User: What is the target?

Advisor: It is a DUF6630 domain-containing protein from Micrococcales, possibly just one domain of it.

User: The binder is a nanobody. Where does it sit, given these sequences?

Target: MTTSSERTDRTDDWERLCSLLEPDPEVWRSVQRTLDASSLDTDPWAALLDALDESGAIACLDTGDTGDLLVDAVTALPRIARAELATGRDVDLRAVVDVDDLTAAIAAARDVLAAVGLDLLALDEGDGDEECLPLVAVARDDVAEITALVGSLGRRLLPLA

Starting nanobody: QVQLQESGGGLVQAGGSLRLSCAASGTISRILEMGWYRQAPGKEREFVATINSGGTTQYADSVKGRFTISRDNAKNTVYLQMNSLKPEDTAVYYCAVIVRRGYWKLYWGQGTQVTVSS

The predicted pose of the binder on its target:
């Protein structure tokens, strides 16, 4: 097994960020397998985004999508199922379904999710031609820590209205 | 499709014990959190216990120290060991399981009756 000296302090930060975005430990194990199997140049951010997507933790929206597609994608996220388990009640996004403007639909969804302690964040893949807006659902209490970690790791979240 | 099958309910005297089981079957790629809720007649459904994929548990205050949740990942099964049962524990107990079958969703069992007599 080959360990890069560059995996020192930053490995803990990447693991913490991963767990805040998705607490299923299989996601971080998937990131580690990718980094361990790769040569020296694999970007941990790209590995993280791929692992989140493969785990079903990312809702990918196109700029032309509307509220119905947003609701379909968001309701499929594991964080929503966790919130429903924690409260014993459905997270009801039906009011968002008919919102045609994606920016307005996201804002409406965030309002509903706030009532159950959740928020949506948009991850920046860094690809200039990206059509997908990759949304992840997180605990609202974690947003500040996620934002700080993403920034300290040299990455950014995409702004949402 | 996903099916949840609860078992282990029944009639027991106060101070007694029961063990509930809930097995998930069907088209399942992954299971995350599993848990138990209960509903007494005329009351709202009430949280009892949860266990996440890493084994971390949470309990309602009314059952702490008396109930123990556990899971067997190889069998896709969650258990609730209920000790020192009280008449107030009388309810239909529902398992709840977060399952992936292309997408993540919370599934509910049909429930099993637990009756605790004085």

Advisor: The site is largely helical, covering the target's Asp53 to Gly56 and much of Thr75 to Gly88, plus Asp24 and Pro25. Numbering runs sequentially along each chain, with no antibody scheme. All structures and binding outcomes here are computed, not measured. Each trial is compared with the template, the best design so far.

User: What does isoleucine 98 to valine do in the nanobody's CDR3?

Advisor: It is predicted to weaken binding greatly. Ile98 rests against the target's Ala81, Arg82 and Leu85. Valine, one carbon smaller, loses Arg82, suggesting that isoleucine's extra reach matters.

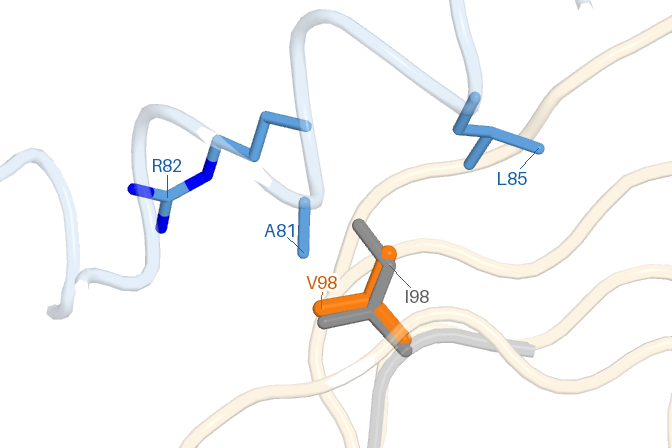
Isoleucine 98 to valine by Ala81, Arg82 and Leu85, with the old side chain gray, the new orange and target residues blue. Here and below, any dashes link polar atoms that lie close in one sampled model; only those that persist from model to model count as bonds in the text.

User: What about arginine 30 to glycine in CDR1, with glycine 102 to serine in CDR3?

Advisor: Computed binding goes up, and this becomes the template. Arg30 gives up a salt bridge to the target's Asp24 and contact with Glu26, while neither new residue steadily touches the target. Elsewhere, the binder's Ser53 gains a hydrogen bond to Asp24, and its Arg100 loses one to the target's Ser55 backbone. The new bond may compensate, but neither replacement can be credited alone.

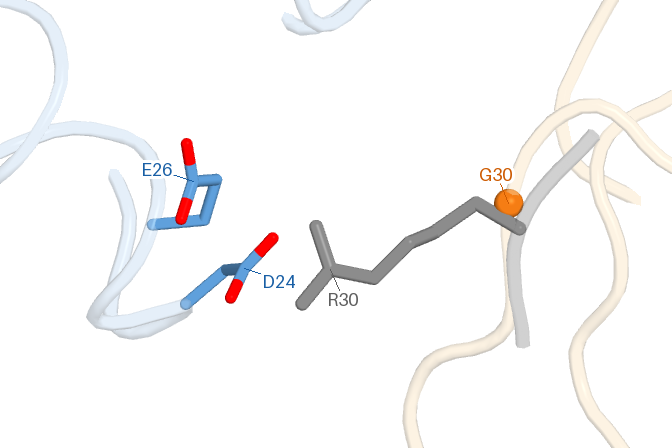
Arginine 30 to glycine, with the target's Asp24 and Glu26.

User: And isoleucine 98 to valine on this template?

Advisor: It ranks worse. Valine again keeps the target's Ala81 and Leu85 but misses Arg82, and the binder's framework Trp108 loses contact with the target's Gly88. The smaller side chain probably underfills this spot.

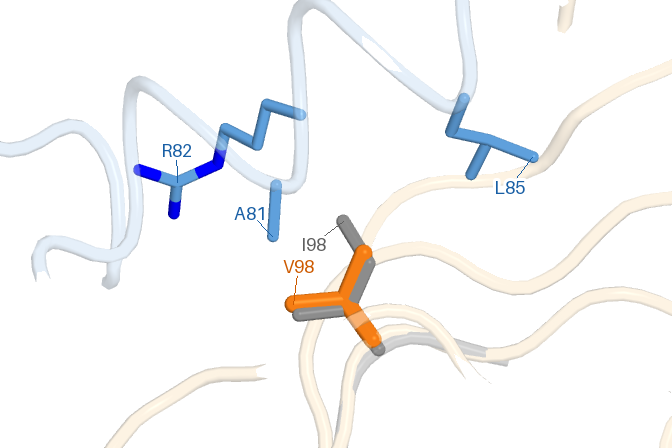
Isoleucine 98 to valine beside the target's Ala81, Arg82 and Leu85.

User: Suppose isoleucine 98 to valine comes with glutamate 33 to proline in CDR1?

Advisor: Computed binding falls sharply, and no reliable complex is predicted. In the template, Glu33 lies against the target's Arg82 and Leu85 and forms a salt bridge with Arg82. Both replacements thus alter partners of Arg82, though this trial cannot separate their effects.

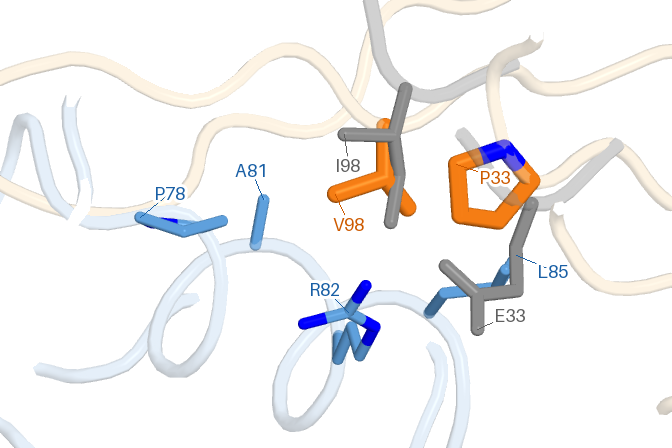
Isoleucine 98 to valine and glutamate 33 to proline, overlaid on the template's pose near the target's Pro78, Ala81, Arg82 and Leu85.

User: How does glutamate 33 to proline fare alone?

Advisor: It ranks far worse, again without a dependable pose. Proline has no charge to pair with the target's Arg82, lacks a backbone amide hydrogen and restricts the chain's shape. Either the missing salt bridge or a distorted backbone could be responsible.

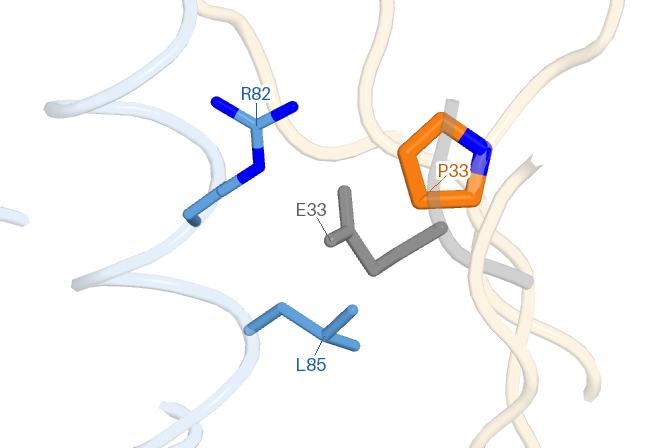
Glutamate 33 to proline, overlaid on the template's pose by the target's Arg82 and Leu85.

User: What happens with isoleucine 98 to aspartate plus leucine 106 to alanine, both in CDR3?

Advisor: The pair is predicted to diminish binding severely, leaving the pose uncertain. In the template, both residues cover the target's Leu85, and Leu106 also touches Glu84. A charge at one position and a mere methyl at the other plausibly dismantle this hydrophobic cluster.

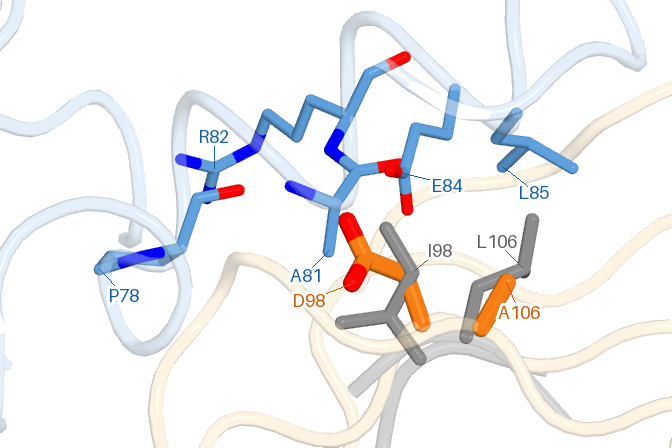
Isoleucine 98 to aspartate and leucine 106 to alanine, overlaid on the template's pose near the target's Pro78, Ala81, Arg82, Glu84 and Leu85.

User: And leucine 32 to phenylalanine in CDR1, with leucine 106 to asparagine?

Advisor: This ranks much worse, and the nanobody cannot be placed with confidence. Leu32 normally sits against the target's Asp24, where a ring may be too bulky. Polar asparagine also seems a poor partner for the target's Leu85. Either could account for the drop.

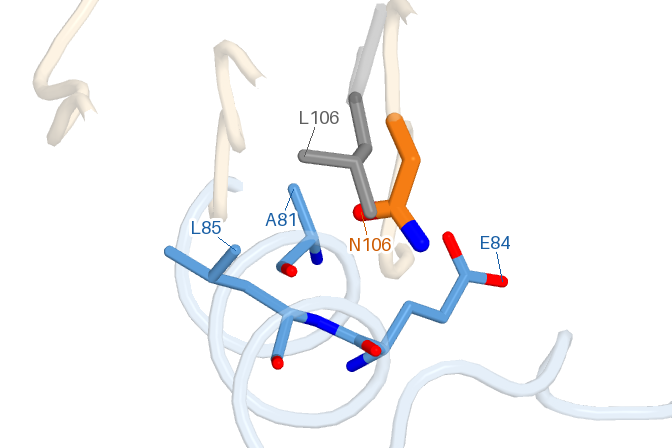
Leucine 106 to asparagine, overlaid on the template's pose by the target's Ala81, Glu84 and Leu85.

User: What about glycine 30 to arginine together with glutamate 33 to proline?

Advisor: Computed binding drops steeply, with no trustworthy pose. Gly30 has no stable contact to lose, and arginine could in principle pair with the target's Asp24 again. But it does not rescue Pro33, which is very damaging by itself.

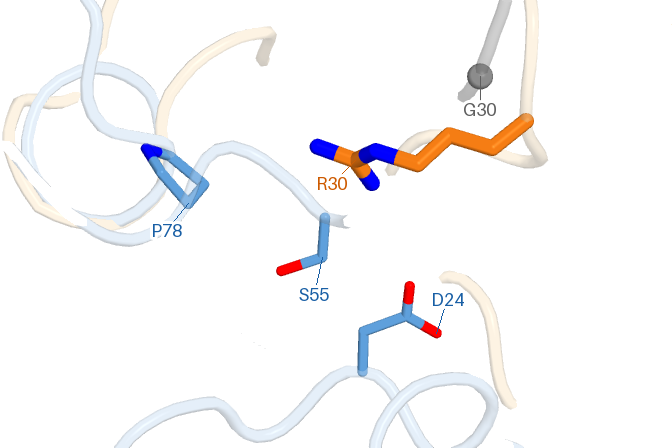
Glycine 30 to arginine, overlaid on the template's pose near the target's Asp24, Ser55 and Pro78.

User: What does lysine 105 to aspartate do in CDR3?

Advisor: It is predicted to strengthen binding, so Asp105 joins Gly30 and Ser102 in the template. Lys105 only grazes the target's Ala81. Aspartate sits near the target's Glu84, a like charge, and the binder's Trp108 loses contact with the target's Gly88. These contacts do not explain the gain.

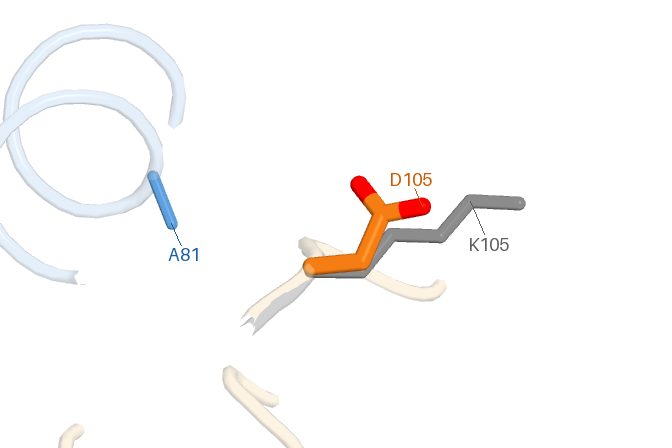
Lysine 105 to aspartate, with the target's Ala81.

User: How about tyrosine 103 to phenylalanine in CDR3, with leucine 106 to valine?

Advisor: Computed binding goes down. Phenylalanine lacks tyrosine's hydroxyl but still leans on the target's Ala76. The shorter Val106 keeps the target's Leu85 while trading Glu84 for Ala81. That shift may cost some fit, though the replacements are not isolated.

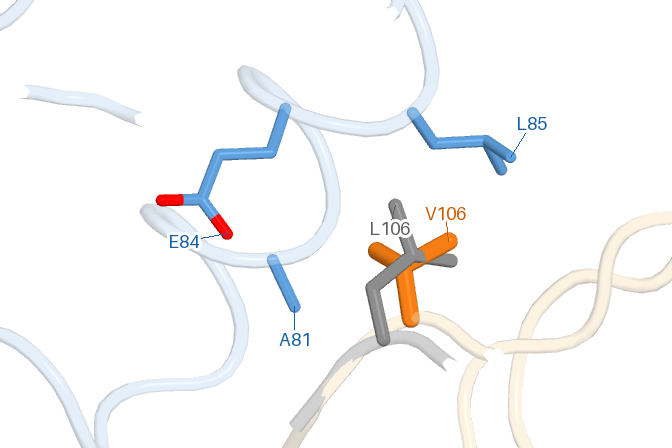
Leucine 106 to valine beside the target's Ala81, Glu84 and Leu85.

User: With Asp105 in place, what comes of glycine 30 to arginine and glutamate 33 to proline?

Advisor: The pair ranks far worse here too, and no convincing complex emerges. Proline still removes the acidic partner of the target's Arg82 and remains the likelier cause.

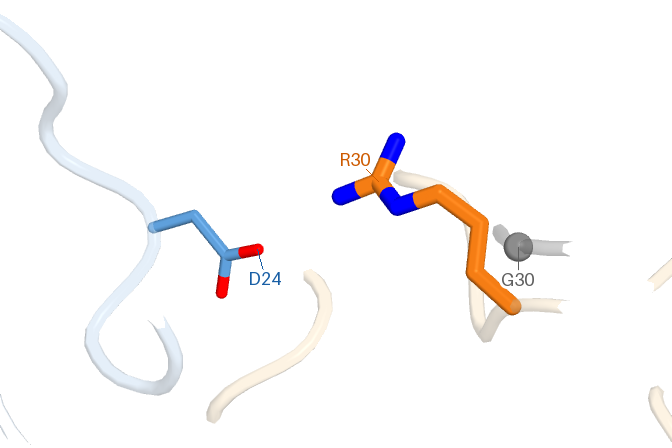
Glycine 30 to arginine, overlaid on the template's pose by the target's Asp24.

User: And tyrosine 103 to phenylalanine with leucine 106 to isoleucine?

Advisor: They are predicted to weaken binding substantially. Phe103 stays on the target's Ala76, and Ile106 touches Ala81, Glu84 and Leu85, but the binder's Ser53 loses its hydrogen bond to the target's Asp24. Isoleucine, like valine, branches next to the backbone and may seat the nanobody less well than leucine, although Phe103 could contribute in both trials.

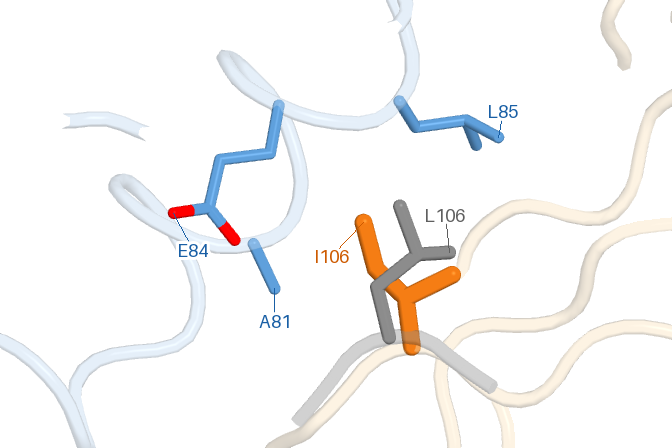
Leucine 106 to isoleucine beside the target's Ala81, Glu84 and Leu85.

User: What does tyrosine 103 to histidine do?

Advisor: Computed binding is essentially unchanged, and the template keeps tyrosine. Histidine also rests on the target's Ala76, suggesting that a smaller, polar ring can serve here.

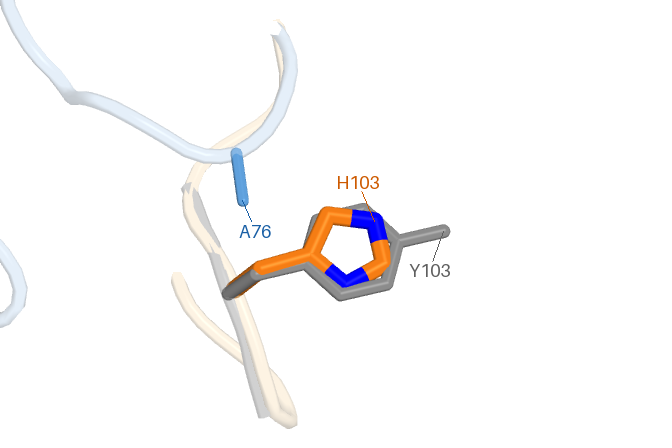
Tyrosine 103 to histidine, with the target's Ala76.

User: What about leucine 32 to phenylalanine by itself?

Advisor: It is predicted to diminish binding markedly, with no reliable pose. The space Leu32 fills beside the target's Asp24 may be too tight for a rigid ring. This replacement could therefore explain the earlier drop without any contribution from Asn106.

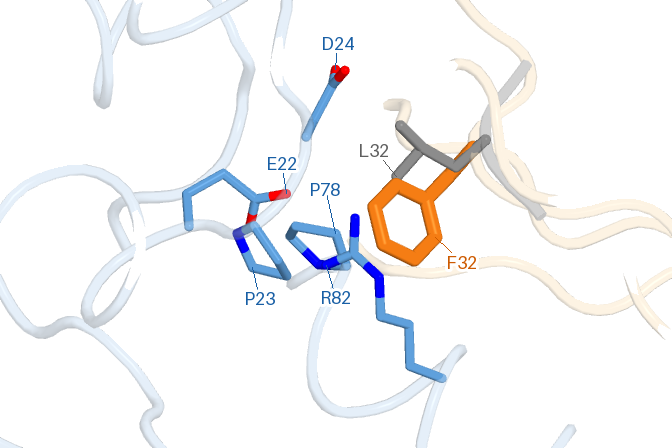
Leucine 32 to phenylalanine, overlaid on the template's pose near the target's Glu22, Pro23, Asp24, Pro78 and Arg82.

User: And isoleucine 98 to methionine?

Advisor: That ranks far worse, and the pose becomes uncertain. Methionine is hydrophobic but longer, unbranched and more flexible. Together with the valine results, this suggests that the surface formed by the target's Ala81, Arg82 and Leu85 suits isoleucine's particular shape.

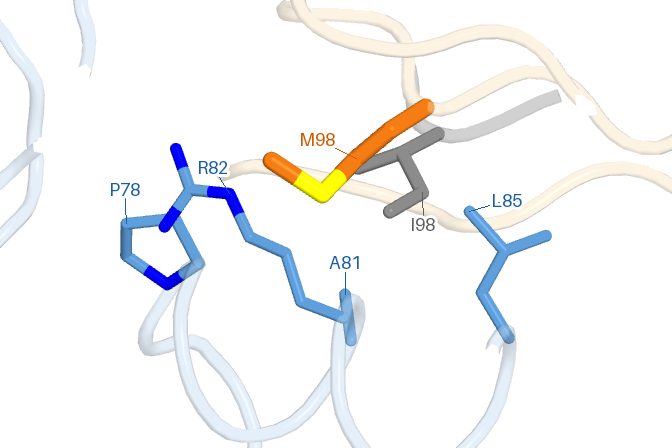
Isoleucine 98 to methionine near the target's Pro78, Ala81, Arg82 and Leu85.

User: Which design comes out best?

Advisor: The one carrying arginine 30 to glycine, glycine 102 to serine and lysine 105 to aspartate. It ranks better than the start, and its interface is predicted with confidence.

Final nanobody: QVQLQESGGGLVQAGGSLRLSCAASGTISGILEMGWYRQAPGKEREFVATINSGGTTQYADSVKGRFTISRDNAKNTVYLQMNSLKPEDTAVYYCAVIVRRSYWDLYWGQGTQVTVSS

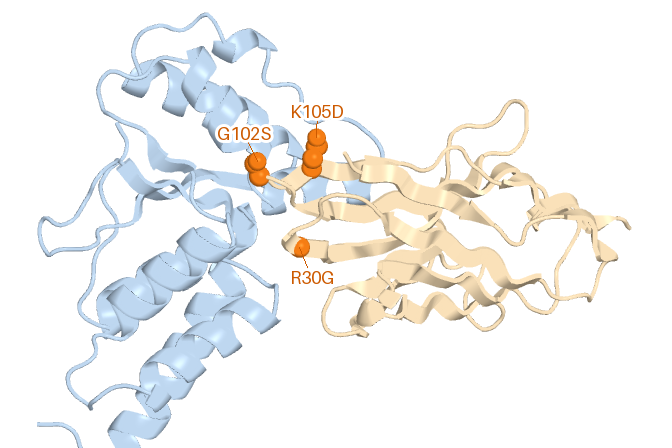
The final complex, with the target pale blue, the binder pale orange and side chains that differ from the start as orange spheres.

User: So what does this target want from a binder?

Advisor: The predictions favor close hydrophobic packing around the target's Leu85, using isoleucine at binder position 98 and probably leucine at 106. They also favor glutamate at 33, paired with the target's Arg82, and leucine at 32, against its Asp24. Tyrosine or histidine serves at 103. Gly30 with Ser102, and Asp105, are preferred without a clear contact explanation.

Other binder residues support the modelled interface but are never varied. Trp104 lies against the target's Gly56, Leu77 and Pro78 and hydrogen-bonds to the backbone of Ser55 and Ala76. Tyr37 and Thr50 flank the target's Leu85, Ser53 hydrogen-bonds to its Asp24, and Arg100 to its Glu54 backbone.

The predictions argue against proline at 33, phenylalanine at 32, and valine or methionine at 98. Aspartate at 98, substitutes for Leu106 and phenylalanine at 103 also fare poorly, but appear only alongside other replacements.